Client: Which surface of the target does this nanobody cover?

Consultant: It lies mainly along a helix of translation initiation factor 2 subunit beta from Methanothermobacter thermautotrophicus, where hydrophobic side chains sit beside acidic ones. The structures are computed, so every effect on binding is a prediction rather than a measurement.

Client: Here is the target sequence: MDDYEKLLERAIDQLPPEVFETKRFEVPKAYSVIQGNRTFIQNFREVADALNRDPQHLLKFLLRELGTAGNLEGGRAILQGKFTHFLINERIEDYVNKFVICHECNRPDTRIIREGRISLLKCEACGAKAPLKNV

And here is the starting nanobody: DVQLVESGGGLVQPGGSLRLSCAASGFTLNTHSMGWFRQAPGKEREFIGAILRLTGSTYYAVSEKGRFTISRDNSKNTLYLQMNSLRPEDTAVYYCAARDPSKPLRSPGGFDYWGQGTLVTVSS

How do they meet?

Consultant: Numbering runs sequentially along each chain, without an antibody scheme. The binder's Ala50 and Leu52 rest against target Phe86, its Ser33 and Arg99 engage target Glu90, and its Leu54 and Thr55 hydrogen-bond to target Glu93.

Client: What happens in the first round, with L105Q and P108V in CDR3?

Consultant: The modelled interaction stays about the same, so the starting design remains the reference, meaning the best so far. Binder Leu105 lies against target Leu66 and Leu87, whereas glutamine only grazes Glu65 and Arg91. Binder Pro108 rests on target Lys82, whereas valine just brushes that area. The binder shifts, and new contacts elsewhere may offset the lost packing.

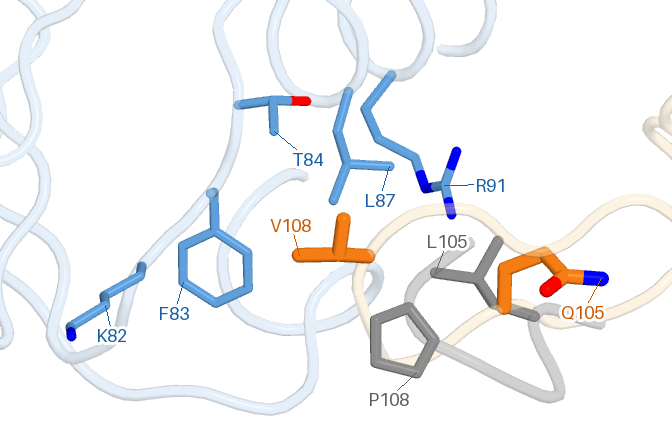
L105Q and P108V near target Lys82, Leu87 and Arg91, with the old binder overlaid on the new pose, old side chains gray, new ones orange and target residues blue. Each close-up shows one of several predicted models, with close polar atoms joined by dashes; the text goes by what most predictions agree on, which may be fewer bonds.

Client: What about S33M in CDR1 with R99N in CDR3?

Consultant: The modelled interaction gets far weaker. In the reference, binder Ser33 hydrogen-bonds to target Glu90, and binder Arg99 forms a salt bridge with it. The variant has no reliable placement, so its contacts are unknown. Removing both partners of that carboxylate is a plausible cause, though neither swap is isolated.

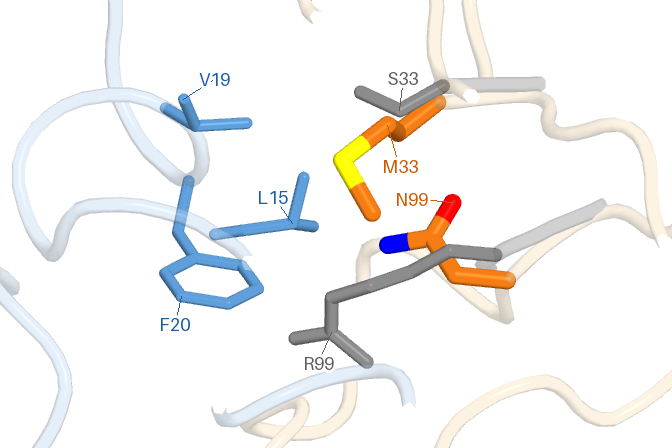
S33M and R99N, with the old binder overlaid on the new pose and target Leu15, Val19 and Phe20 drawn.

Client: And L54H in CDR2 together with R99A?

Consultant: This pair greatly weakens the modelled interaction, and no dependable pose emerges. Binder Leu54 normally sits against target Glu93 and Asn97, where histidine might fit differently. Alanine at binder position 99 cannot supply the salt bridge to target Glu90. Either change could contribute.

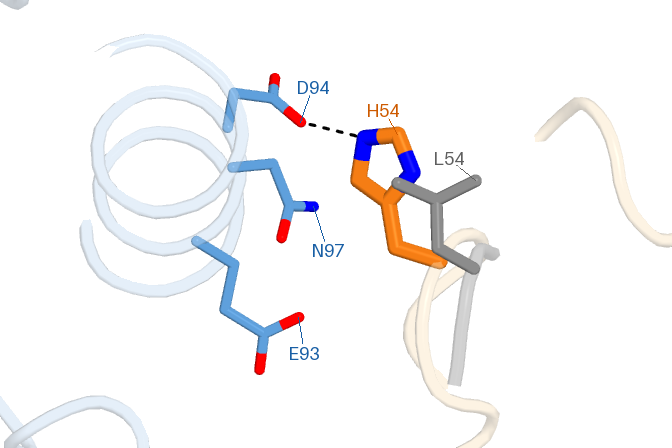
L54H, with the old binder overlaid on the new pose and target Glu93, Asp94 and Asn97 drawn.

Client: How does T55S in CDR2 fare alongside L105Q?

Consultant: The modelled interaction gets stronger, and both swaps enter the reference. Binder Ser55 keeps threonine's backbone and side-chain hydrogen bonds to target Glu93, while shedding a methyl group and the packing against that residue. Binder Gln105 again trades leucine's hydrophobic contacts for glancing ones. As the pose shifts, binder Arg99 gains a salt bridge to target Asp94, and binder Tyr59 meets target Phe86. That resettling may explain the gain, but the credit belongs to the pair.

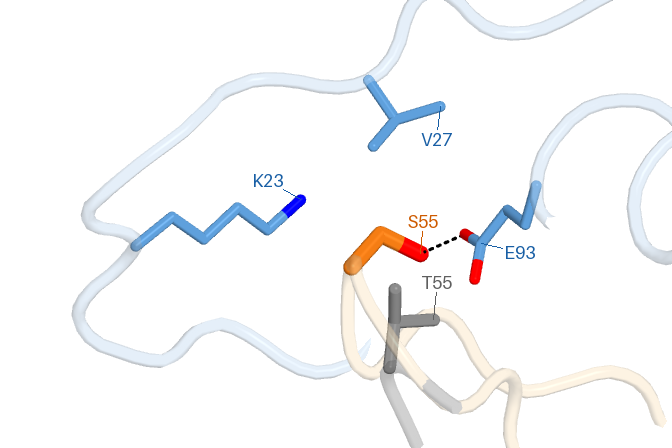
T55S with target Lys23, Val27 and Glu93.

Client: What do H32Y and S33V do in CDR1?

Consultant: They leave the modelled interaction much weaker. Binder position 32 has no lasting target contact as either residue. At binder position 33, valine touches target Phe86 and Glu90 but cannot make serine's hydrogen bond to Glu90. Placing a nonpolar group against a carboxylate is probably costly, although the tyrosine could also matter indirectly.

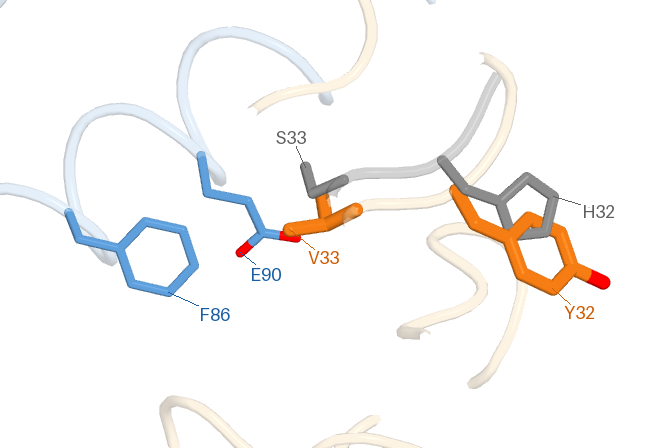
H32Y and S33V with target Phe86 and Glu90.

Client: Where does a round with G56A in CDR2 and Q105S lead?

Consultant: To a weaker modelled interaction. Binder Ser105 makes more contact than glutamine, hydrogen-bonding to target Glu65 and Arg91 and touching Leu66. However, the pose moves, and binder Leu52 comes away from target Phe86, Asn89 and Glu93. Binder position 56 has no steady contact before or after. The CDR3 gains seem not to repay the CDR2 losses.

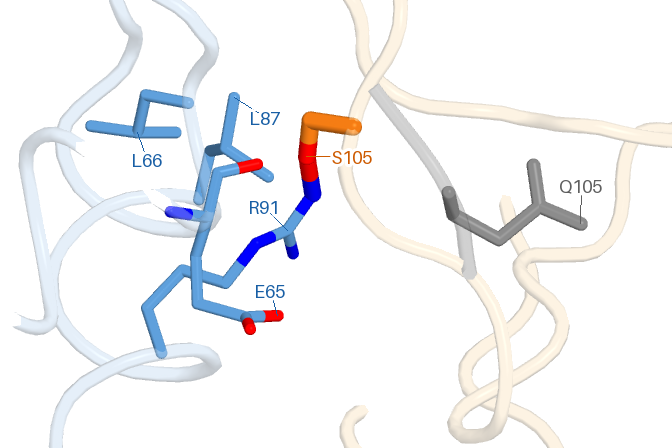
Q105S with target Glu65, Leu66, Leu87 and Arg91.

Client: What about S107N alone, in CDR3?

Consultant: The modelled interaction is essentially unchanged, and the reference stays. The pose shifts, but neither serine nor asparagine at this binder position holds a contact with the target.

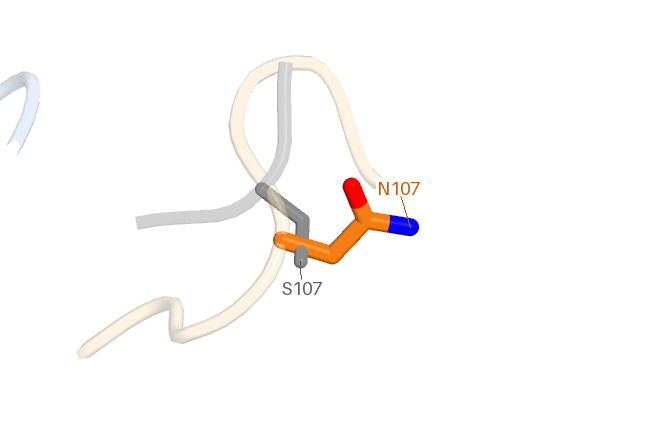
S107N, with no target residue close enough to be drawn.

Client: How do A50R and L52K fare in CDR2?

Consultant: The modelled interaction becomes far weaker, and the binder cannot be placed with any certainty. In the reference, binder Ala50 and Leu52 both cover target Phe86, with the leucine also reaching Asn89, Glu90 and Glu93. Long, charged side chains probably fit this snug spot poorly, despite the acidic residues nearby.

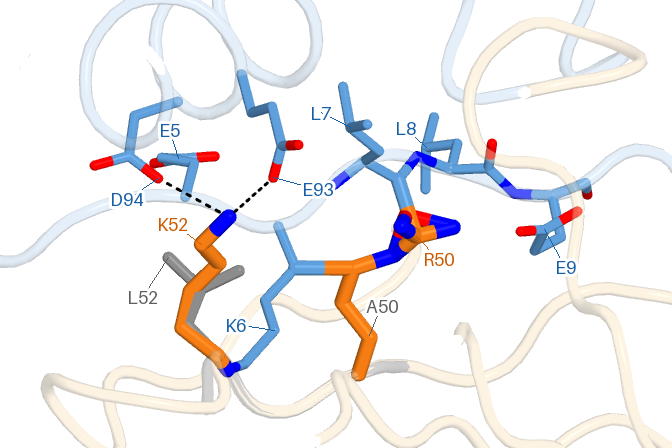
A50R and L52K, with the old binder overlaid on the new pose and target Glu5 through Glu9, Glu93 and Asp94 drawn.

Client: And P108V alone?

Consultant: That swap makes the modelled interaction weaker. In the current reference, binder Pro108 lies against target Leu87. Valine keeps that contact and adds target Phe83, while binder Gln105 gains hydrogen bonds to the backbone of target Glu65 and Leu66. These contacts do not explain the decline.

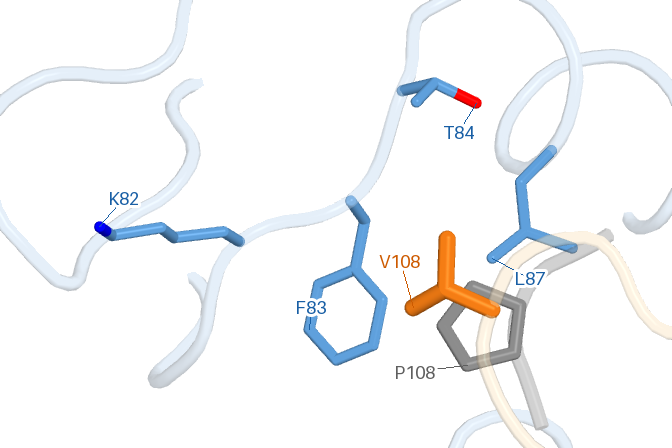
P108V with target Lys82, Phe83, Thr84 and Leu87.

Client: What if S107N and P108V come together?

Consultant: Then the modelled interaction grows stronger, and both join the reference. The pose shifts, and binder Val108 nestles against target Leu66, Phe83 and Leu87, a hydrophobic patch where proline reaches only Leu87. Binder Asn107 still holds no target contact. Since neither swap helps alone, they appear to cooperate, perhaps by reshaping the loop.

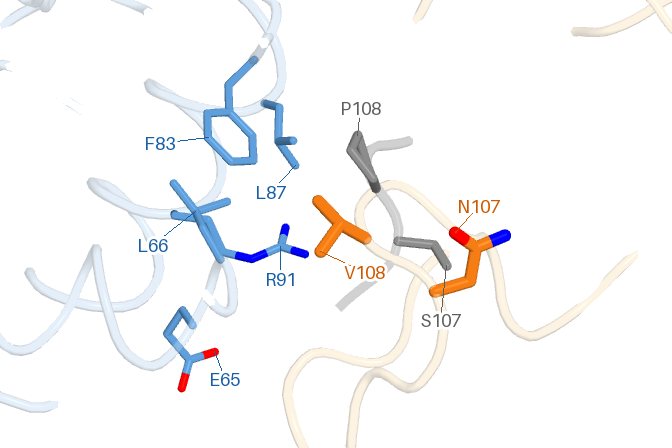
S107N and P108V with target Glu65, Leu66, Phe83, Leu87 and Arg91.

Client: What comes of L52I with V108F?

Consultant: A far weaker modelled interaction. Binder Ile52 touches the same target residues as leucine, but binder Phe108 leaves valine's hydrophobic patch for target Gly81 and Lys82. Binder Arg53 also loses its backbone hydrogen bond to target Glu93. The ring may be too large for the patch, though isoleucine's different branching could contribute.

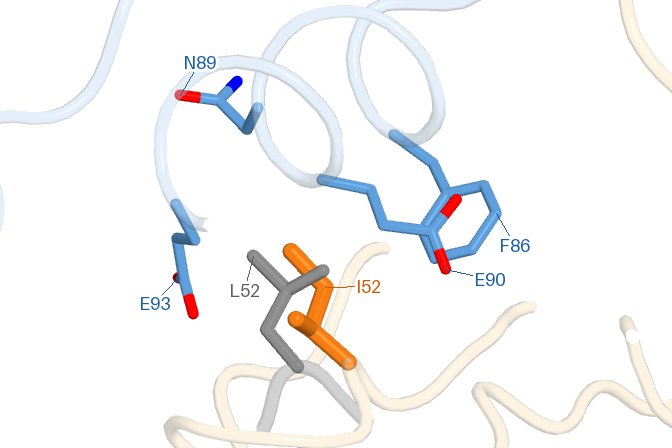
L52I with target Phe86, Asn89, Glu90 and Glu93.

Client: How about G110D in CDR3?

Consultant: It strengthens the modelled interaction and is carried into the reference. Neither glycine nor aspartate keeps in touch with the target, so the effect is probably indirect, perhaps through a less flexible loop. In the shifted pose, binder Arg106 hydrogen-bonds to the backbone of target Arg64 and Glu65, and the backbone of binder Gln105 bonds to target Arg91. In exchange, binder Arg99 gives up its salt bridge to target Asp94, and binder Val108 leaves target Phe83.

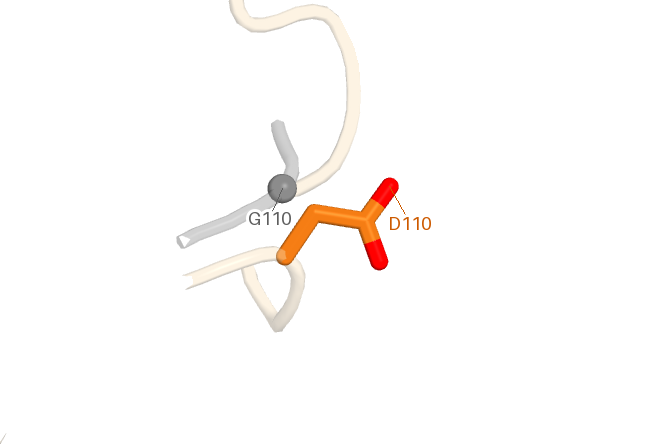
G110D, with no target residue near enough to appear.

Client: And a round with S33K and V108Y?

Consultant: The modelled interaction weakens sharply, with no trustworthy pose to inspect. In the reference, binder Ser33 hydrogen-bonds to target Glu90, and binder Val108 sits against target Thr84, Phe86 and Leu87. Both replacements are much larger, so crowding may outweigh any attraction between lysine and glutamate.

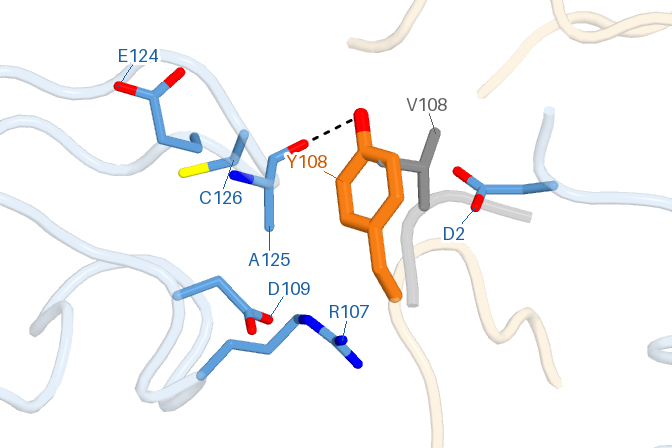
V108Y, with the old binder overlaid on the new pose and target residues including Asp2, Arg107, Asp109 and Glu124 drawn.

Client: What do R99Y and R106W do?

Consultant: They make the modelled interaction much weaker. Binder Tyr99 lies against target Phe86, Leu87 and Glu90 but lacks the charge for arginine's salt bridge. Binder Trp106 loses arginine's hydrogen bonds to the target backbone and finds no lasting contact. Binder Ser33 also loses its bond to target Glu90. Both swaps remove polar links, and their shares cannot be separated here.

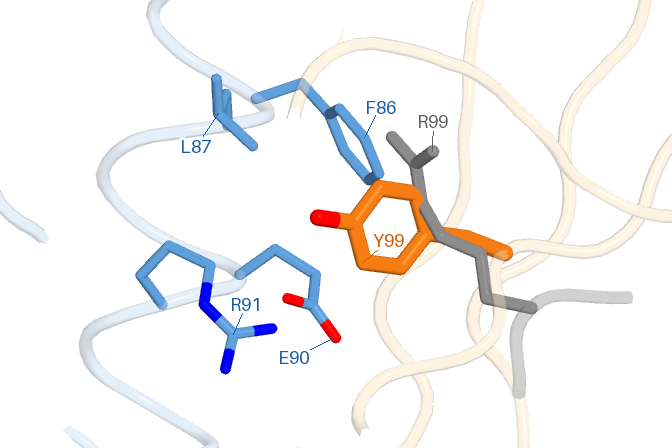
R99Y with target Phe86, Leu87, Glu90 and Arg91.

Client: What happens with Q105G?

Consultant: The modelled interaction holds roughly level, so the reference keeps glutamine. This binder position hydrogen-bonds to target Arg91 through its backbone, which glycine also does, so the side chain appears dispensable here. Elsewhere, binder Pro104 meets target Glu65, while binder Tyr59 and Arg106 lose hydrogen bonds to target Asn89 and Arg64, respectively.

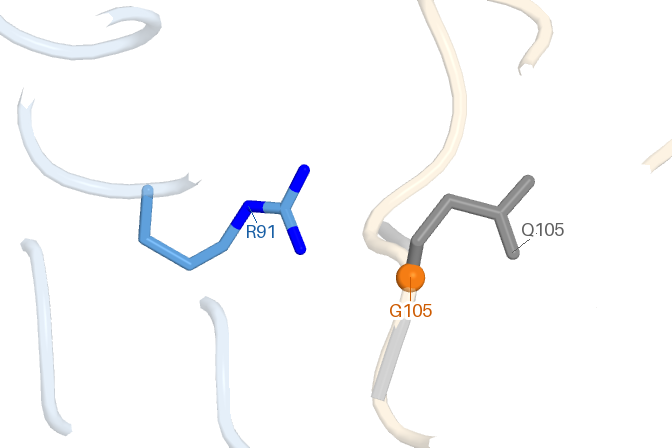
Q105G with target Arg91.

Client: And R99Y by itself?

Consultant: The modelled interaction is far weaker. Binder Tyr99 touches target Leu87 and Glu90, but the salt bridge is gone, the pose moves, and binder Arg53 loses its backbone bond to target Glu93. This isolated swap suggests that arginine's charge pairing helps hold the binder in place, consistent with the asparagine and alanine variants.

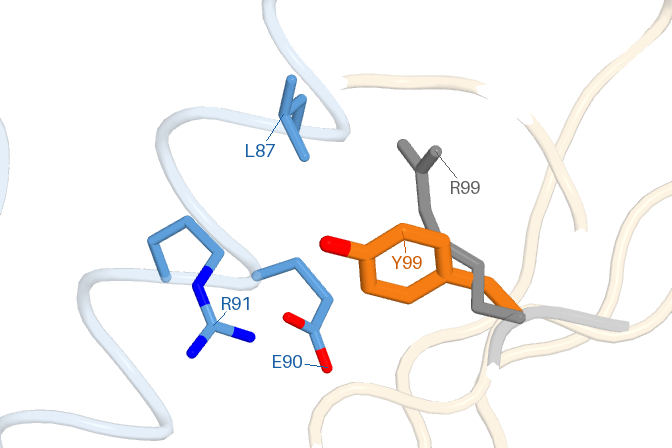
R99Y, with the old binder overlaid on the new pose and target Leu87, Glu90 and Arg91 drawn.

Client: Which design ranks highest overall?

Consultant: The one carrying T55S, L105Q, S107N, P108V and G110D. Its modelled interaction is far stronger than the starting design's, and its interface is predicted with confidence. Its sequence is: DVQLVESGGGLVQPGGSLRLSCAASGFTLNTHSMGWFRQAPGKEREFIGAILRLSGSTYYAVSEKGRFTISRDNSKNTLYLQMNSLRPEDTAVYYCAARDPSKPQRNVGDFDYWGQGTLVTVSS

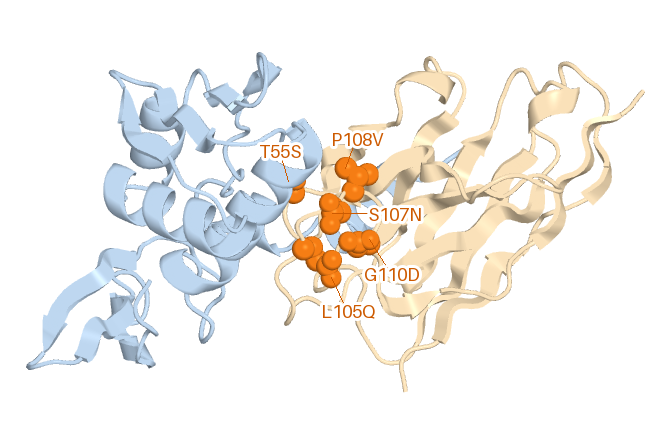
The whole final complex, with the target pale blue, the binder pale orange and side chains that differ from the start as orange spheres.

Client: So what does this target want from a binder?

Consultant: The predictions favor polar partners for the helix's acidic residues and compact hydrophobic cover beside them. Target Glu90 is best served by a small hydrogen-bonding serine at binder position 33 and arginine at 99. Target Glu93 takes hydrogen bonds from the CDR2 backbone and binder Ser55, while target Asp94 pairs with binder Arg53. The binder's Ala50, Leu52 and Tyr59 cover target Phe86.

In CDR3, the predictions favor valine at 108 against target Leu87, provided binder Asn107 accompanies it, and aspartate at 110, which seems to help binder Arg106 reach the target backbone. They disfavor replacing binder Arg99. On the less certain evidence of paired swaps, they also argue against bulky or nonpolar side chains at binder position 33, long charged ones at 50 and 52, and aromatic rings at 108.